# Fitting a minibinder to Immunity protein 50

The surface this binder covers on Immunity protein 50 from Hymenobacter combines a helix, nearby loops and the face of a β-sheet, with acidic side chains among hydrophobic ones. The 92-residue minibinder meets it with its third and fourth helices.

Target sequence: MAATENPVISRIINHEVVREHFGYWPDFHDAEVTKVTFEANPGYWPSATFTIAAFETTAKVDAKGYYQLTKQCDIELQFSGIRKMEFEDFSHQNVIFDLEFEQQGSNIECRFDSSTGLEATILAEEVLVLGLTPTKQ

Starting binder: SSNMEGVSPEIMKKVADAISEVFKEAGIDEEVKVEDLEELKEFLREVAKKYGLIQLSNILMRVDKALRDEENKQQVKRVMDAIKDVFREAQQ

In silico complex, binder last:
């Protein structure tokens, strides 16, 4: 993680707000996709906004032996200028195993590879962070 | 790129108001006067120089929130594209 950071992350507009919150760009492992909103955008390309419930797992262990979570937040991640999208199995629980970004020419390909629920591949012109809202108290 | 790609005064006022709220929350006592897209871009370039990406980030997110319910999606896109352009310039 610390030795290699995917350079395409720097193409995500406003990725800095996520880095400021966590201190790094997280891998989103075990994060949950709780909402997806699609916009057709007549006259131009479609967009999709994913709400991701994310957190940091600490090395601290509570009295019951579970790893403690911190920095819980909802992240709104928008894909715009979508050229191609495969979107399957969105359910009441969608848990991310891997969230991968890859540069594809002038576009970005994103893959949601899930432990449970949603599987998606999105080829988009732009990816941006529209919001980050702390949620845990 | 100029005359045919305008944004209504009503939408520009919402943009200016959103920026004003960001400044208020940040303790920045500066007047926000932005009446068209060119003024917006120049203003945001100065924000990036003077206050950095943090305030530009706050502006991007606040303007997006302020314009979510606008019916004229084409004009909303023009505003958001202008902000994104400045953001990209500042990020290198």
């Amino acid at each position: 993680m610390a030795a290699t950071e995917n350079p395409v992350i720097s193409r995500i507009i406003n990725h800095e707000v996520v880095r400021e919150h966590f201190g790094y760009w997280p891998d989103f492992h075990d994060a949950e996709v709780t909402k997806v909103t699609f916009e057709a955008n007549p006259g131009y390309w479609p967009s999709a906004t994913f709400t991701i419930a994310a957190f940091e797992t600490t090395a601290k262990v509570d009295a019951k032996g579970y790893y403690q979570l911190t920095k819980q937040c909802d992240i709104e991640l928008q894909f715009s200028g979508i050229r191609k999208m495969e979107f399957e199995d969105f359910s009441h629980q969608n848990v991310i195993f891997d969230l991968e970004f890859e540069q594809q020419g002038s576009n970005i390909e994103c893959r949601f590879d899930s432990s449970t629920g949603l599987e998606a591949t999105i080829l988009a012109e732009e990816v941006l962070v529209l919001g980050l809202t702390p949620t845990k108290q | 790129s100029s005359n045919m790609e305008g944004v209504s005064p009503e939408i520009m006022k919402k943009v200016a108001d959103a920026i004003s709220e960001v400044f208020k929350e940040a303790g920045i006592d500066e007047e926000v006067k932005v009446e068209d897209l060119e003024e917006l871009k120049e203003f945001l370039r100065e924000v990036a120089k003077k206050y950095g990406l943090i305030q530009l980030s706050n502006i991007l997110m606040r303007v997006d929130k302020a314009l979510r319910d606008e019916e004229n999606k084409q004009q909303v896109k023009r505003v958001m594209d202008a902000i994104k352009d400045v953001f990209r310039e500042a990020q290198q």

All structures and outcomes here are computed predictions, and none has been checked by experiment. Each candidate makes one or more swaps in the parent, the best binder so far, and is compared with it.

## 1. Position 64

After Asp64 to Tyr, does the binder bind more or less avidly?

Result: Less avidly, the prediction suggests. Asp64, on helix 3, rests against the target's Leu130. A bulky ring may not fit there, though the candidate's placement is too uncertain to tell.

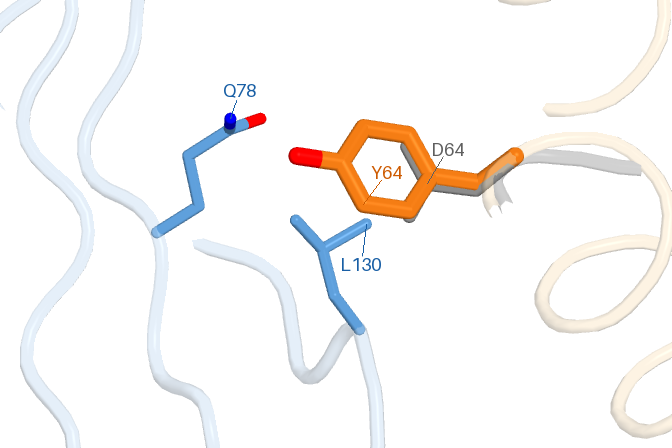
Asp64 to Tyr overlaid on the parent, with the old side chain gray, the new one orange, and target Gln78 and Leu130 blue. Only one of the repeated predictions is pictured each time, with dashes for its possible hydrogen bonds; the text follows the consensus of the predictions, so the two can differ.

## 2. Positions 68 and 87

Would Arg68 to Leu with Phe87 to Asn hurt the binder's grip?

Result: Yes, it is predicted to weaken binding. Arg68, on helix 3, forms a salt bridge with target Glu76, while Phe87, on helix 4, covers target Ile13 and Asn14. The candidate has no reliable docking, and losing either the charge or the ring could be responsible.

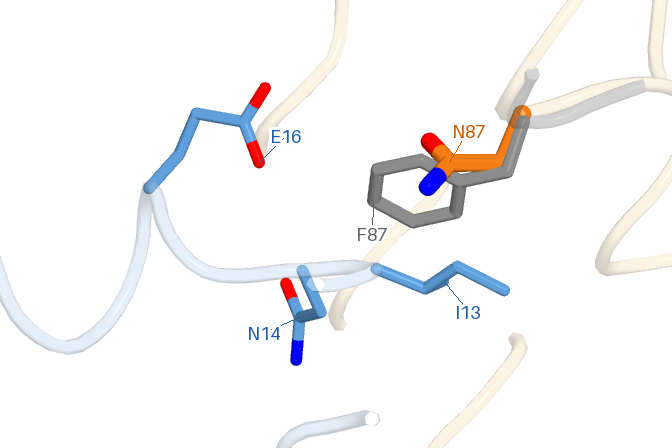
Phe87 to Asn overlaid on the parent, beside target Ile13, Asn14 and Glu16.

## 3. Positions 57 and 68

What do Ser57 to Asp and Arg68 to Tyr do to the interaction?

Result: They loosen the modelled interaction. Ser57, on helix 3, hydrogen-bonds to target Asn14, and Arg68 pairs with target Glu76. The new contacts are uncertain, but adding a negative charge while removing a positive one plausibly suits this acidic surface poorly.

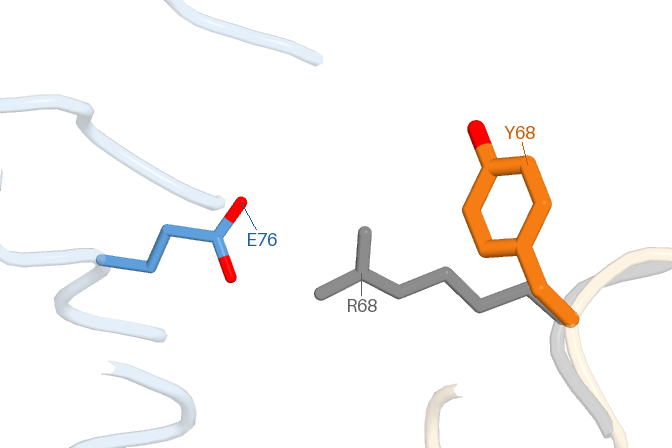
Arg68 to Tyr overlaid on the parent, beside target Glu76.

## 4. Position 53

How does Leu53 to Ile rate as a modification?

Result: Highly beneficial, by prediction, and this candidate becomes the parent. Both side chains touch target Glu16 from helix 3. Binder Ile54 now also reaches Glu16, Met61 gains target Val17, and Leu60 moves from target Asn14 to Leu128, while Gln91 loses its hydrogen bond to the Asn14 backbone. Isoleucine branches closer to the backbone, which may reseat the helix more snugly.

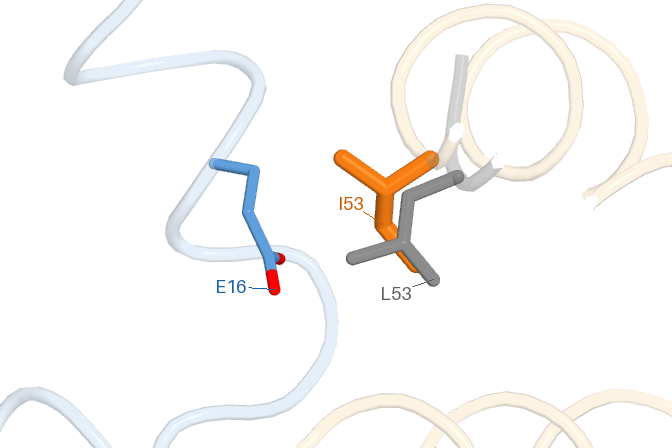
Leu53 to Ile beside target Glu16.

## 5. Position 54

After Ile54 to Tyr, is binding more or less avid?

Result: Far less avid, as computed. Ile54 lies against Glu16 and Glu20 on the target's helix. No dependable bound arrangement emerges with tyrosine, perhaps because it is too large to sit between the helices.

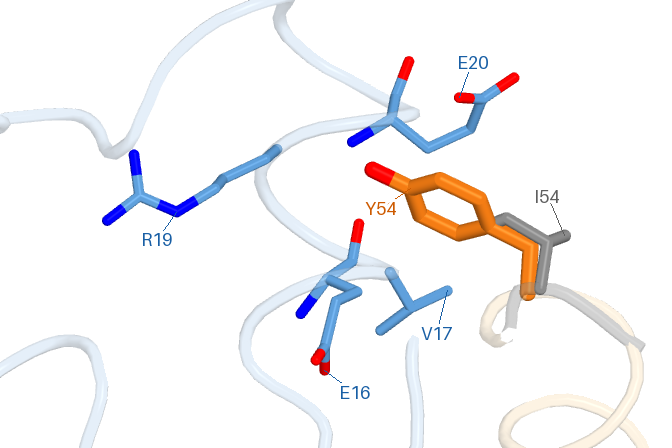
Ile54 to Tyr overlaid on the parent, near target Glu16, Val17, Arg19 and Glu20.

## 6. Position 62

Would Arg62 to Lys hurt the binder's grip?

Result: No, predicted binding holds about steady, and the parent stays. Neither side chain keeps a lasting contact with the target from this helix 3 position, and the positive charge is preserved.

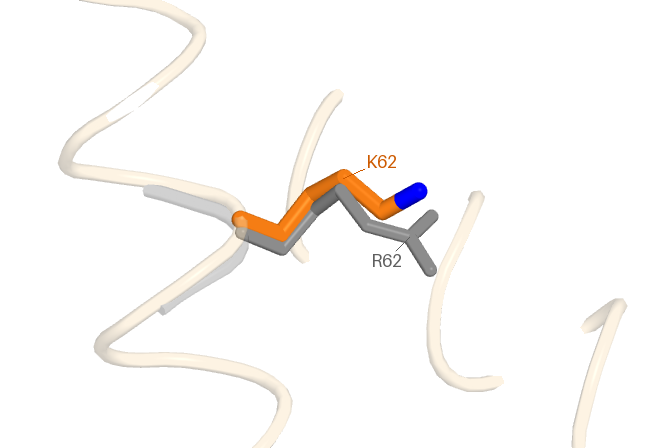
Arg62 to Lys, with no target residue near enough to draw.

## 7. Position 64

What does Asp64 to Met do to the interaction?

Result: It greatly loosens the predicted interaction. Asp64 touches target Leu130 but sits near the like-charged target Glu76. Methionine would remove that repulsion, yet the candidate cannot be placed with confidence. Together with the tyrosine swap, this suggests that a short polar side chain matters more here.

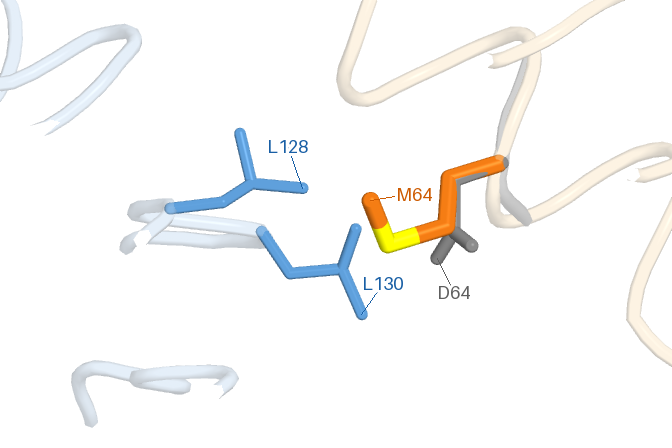
Asp64 to Met overlaid on the parent, near target Leu128 and Leu130.

## 8. Position 84

How does Lys84 to Tyr rate for binding?

Result: Harmful, according to the prediction. Lys84, on helix 4, touches target Ile13 and forms a salt bridge with target Glu126. Tyrosine keeps Ile13 and reaches target Leu128, but gives up the bridge. Helix 3 also loses contacts with target Glu16, Val17 and Leu128, and the binder's gains at target Asn14, Asn41 and Gly43 apparently fail to compensate.

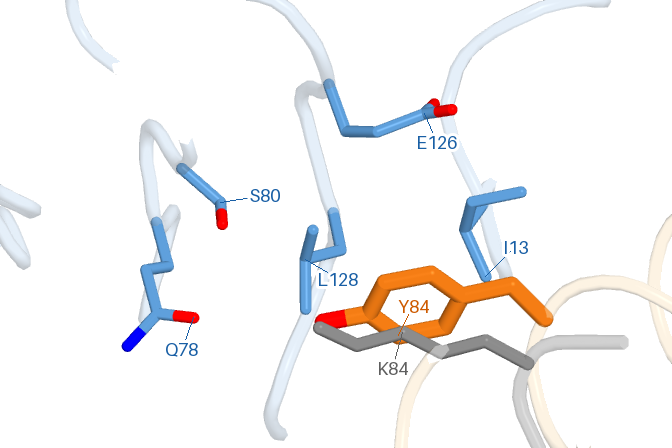
Lys84 to Tyr among target residues including Ile13, Glu126 and Leu128.

## 9. Position 88

After Arg88 to Asn, does the binder hold on more or less avidly?

Result: Much less avidly, in the model. Arg88, a helical turn from Lys84, also pairs with target Glu126. The candidate's docking is unresolved, but short, neutral asparagine cannot supply a salt bridge, which probably explains the drop.

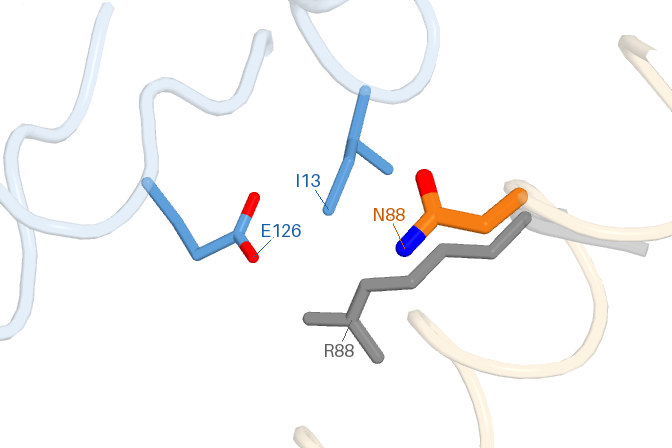
Arg88 to Asn near target Ile13 and Glu126.

## 10. Position 91

Would Gln91 to Met hurt the binder's grip?

Result: Yes, binding is expected to weaken sharply. In the parent, Gln91 hydrogen-bonds to the backbone of target Ile12. Methionine lacks the amide for that bond, which may untether the end of helix 4, though its own contacts are uncertain.

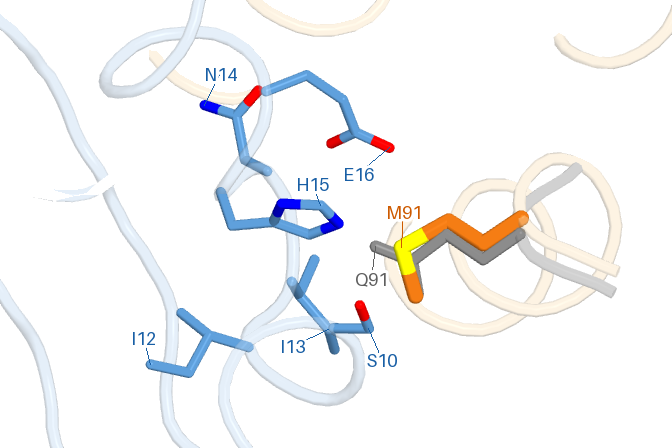
Gln91 to Met near target Ser10 and the stretch from Ile12 to Glu16.

## 11. Position 77

What does Lys77 to Trp do to the interaction?

Result: Nothing notable; the modelled interaction holds, and the swap is not kept. Lys77, on helix 4, leans on Tyr44 in a target loop. Tryptophan retains that contact and adds target Asn41, while binder Leu60 regains target Asn14 and Asp64 is no longer close to target Glu76. Extra contacts need not bring a net gain.

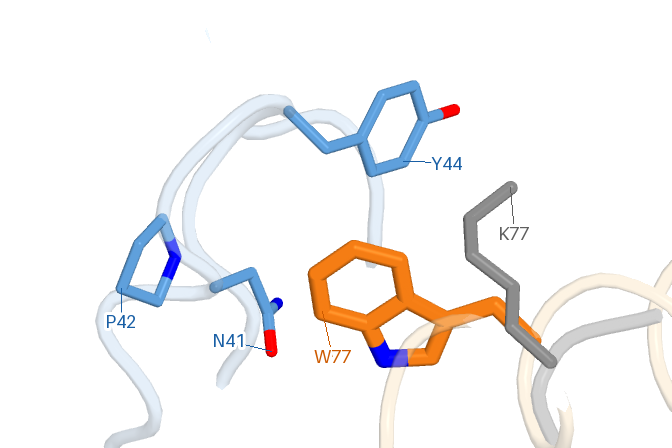
Lys77 to Trp beside target Asn41, Pro42 and Tyr44.

## 12. Position 84

How does Lys84 to His rate as a modification?

Result: Very harmful to predicted binding, with no trustworthy docking. Histidine is shorter than lysine and mostly uncharged, making it a poor partner for target Glu126. As with tyrosine, the likely cost is the salt bridge.

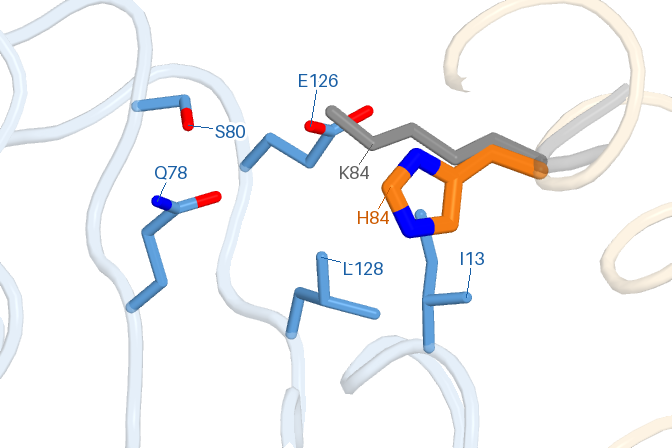
Lys84 to His overlaid on the parent, near target Ile13, Glu126 and Leu128.

## 13. Position 61

After Met61 to Gln, is binding more or less avid?

Result: Far more avid, as modelled, making this the new parent. Met61, on helix 3, lies against target Val17, Leu130 and Gly131. Glutamine keeps Gly131 and hydrogen-bonds to target Thr133, suggesting that this strand rewards a polar tip of similar reach. Binder Ser57 also gains target Val17, Gln91 recovers its bond to the target Asn14 backbone, and Leu60 shifts from target Leu128 to Asn14.

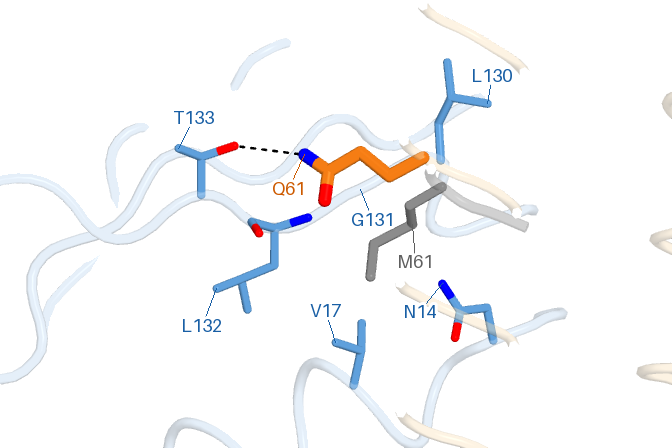
Met61 to Gln near target Asn14, Val17 and the stretch from Leu130 to Thr133.

## 14. Positions 57 and 68

Would Ser57 to Thr with Arg68 to Lys hurt the binder's grip?

Result: No, it is predicted to improve it, and both swaps pass into the parent. Threonine preserves serine's hydrogen bond to target Asn14 and contact with Val17, and with its extra methyl also reaches target Gly131. Lys68 lets go of target Glu76. Binder Ile53 moves from target Glu16 to Val17 and Glu20, Leu60 returns to target Leu128, and Gln61 loses its bond to target Thr133. Fuller packing at 57 may explain the gain, but neither swap is tested alone.

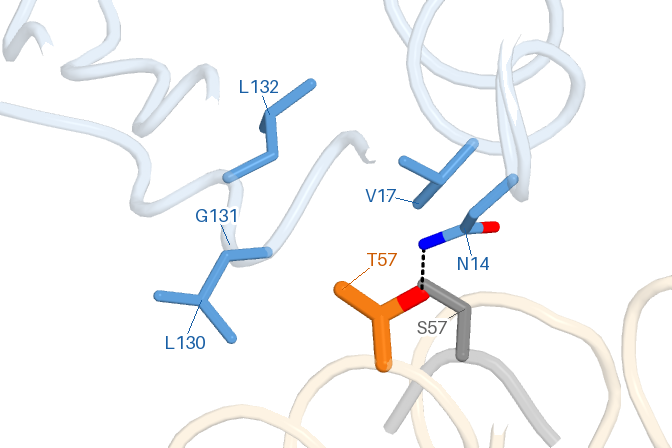
Ser57 to Thr among target residues including Asn14, Val17 and Gly131.

## 15. Position 64

What does Asp64 to Gly do to the interaction?

Result: It loosens the computed interaction severely, leaving the docking in doubt. Glycine has no side chain to replace aspartate against target Leu130 and may destabilize helix 3. Excess bulk therefore cannot explain every setback here.

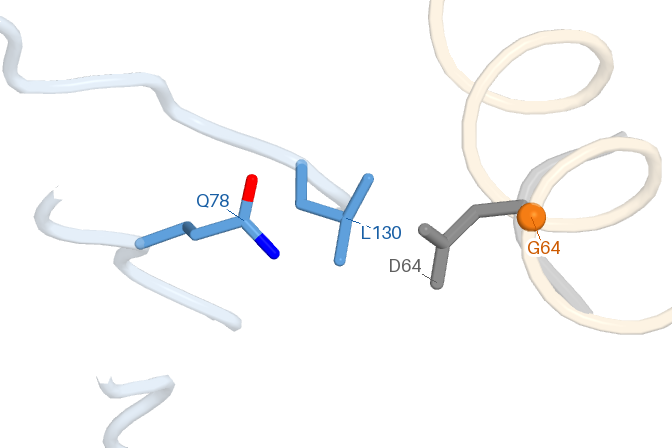
Asp64 to Gly overlaid on the parent, near target Gln78 and Leu130.

## 16. Position 74

How does Gln74 to Glu rate for binding?

Result: Roughly neutral, by prediction, so the parent stays. Gln74, on helix 4, has no persistent target contact, and glutamate only grazes target Tyr44. Binder Gln61 loses its contact with target Gly131 without evident cost.

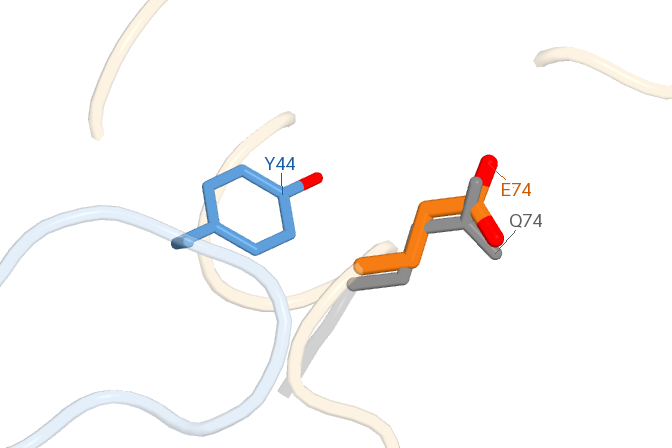
Gln74 to Glu near target Tyr44.

## 17. Positions 57 and 87

After Thr57 to Ser and Phe87 to Leu, is binding more or less avid?

Result: Less avid, the model suggests. Serine keeps target Asn14 and Val17 but loses Gly131, while leucine meets target Ile13 and Asn14 with a smaller side chain than phenylalanine. Binder Ile53 slips back to target Glu16, and Gln61 loses a hydrogen bond it makes to target Glu76 in the parent. Thinner packing at either swapped position could be responsible.

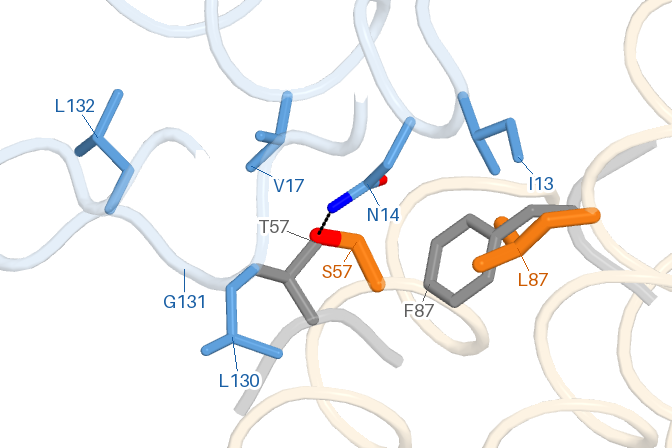
Thr57 to Ser and Phe87 to Leu near target Ile13, Asn14, Val17 and Gly131.

## 18. Position 65

Would Lys65 to Tyr hurt the binder's grip?

Result: Yes, predicted binding weakens greatly. Neither residue consistently reaches the target from this helix 3 position. Binder Ile54 loses target Glu20, but the contacts do not explain so large a drop.

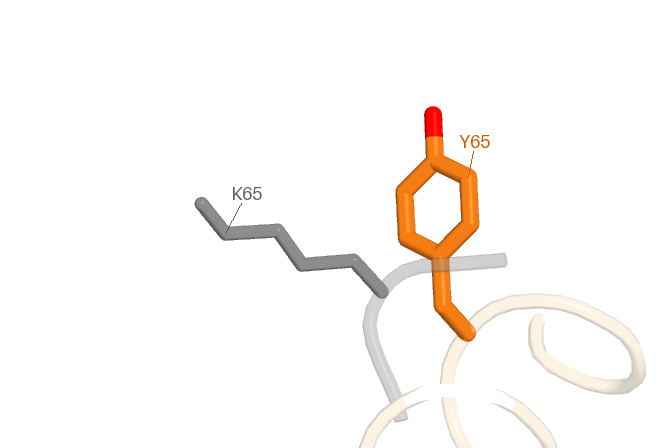
Lys65 to Tyr, with no target residue near enough to draw.

## What does this target want from a binder?

The best design is candidate 14, predicted to bind far better than the start. It carries Leu53 to Ile, Ser57 to Thr, Met61 to Gln and Arg68 to Lys.

Final binder: SSNMEGVSPEIMKKVADAISEVFKEAGIDEEVKVEDLEELKEFLREVAKKYGIIQLTNILQRVDKALKDEENKQQVKRVMDAIKDVFREAQQ

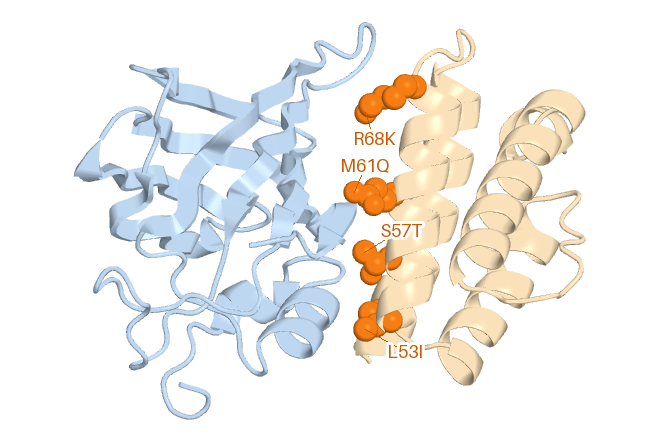
The final complex, with the target pale blue, the binder pale orange and side chains that differ from the start as orange spheres.

On helix 3, the predictions favor compact, branched side chains against the target's helix: Ile53 on Val17 and Glu20, and Ile54 on Glu20. Thr57, adopted together with Lys68, bonds to target Asn14 while touching Val17 and Gly131. Over the target's sheet, they favor Leu60 on Leu128 and Leu130, polar Gln61 touching Gly131 and bonding to Glu76, and short Asp64 on Leu130.

On helix 4, they favor long, positive Lys84 and Arg88 facing target Glu126. Phe87 covers target Ile13 and Asn14, though it is only ever changed alongside another swap. Glutamine is preferred to methionine at 91, even though it is not among the final design's main contacts.

The predictions argue against tyrosine at 54 or 65, against tyrosine, methionine or glycine at 64, and against removing the charge at 84 or 88. Positions 62, 74 and 77 tolerate the swaps tried but gain nothing notable from them.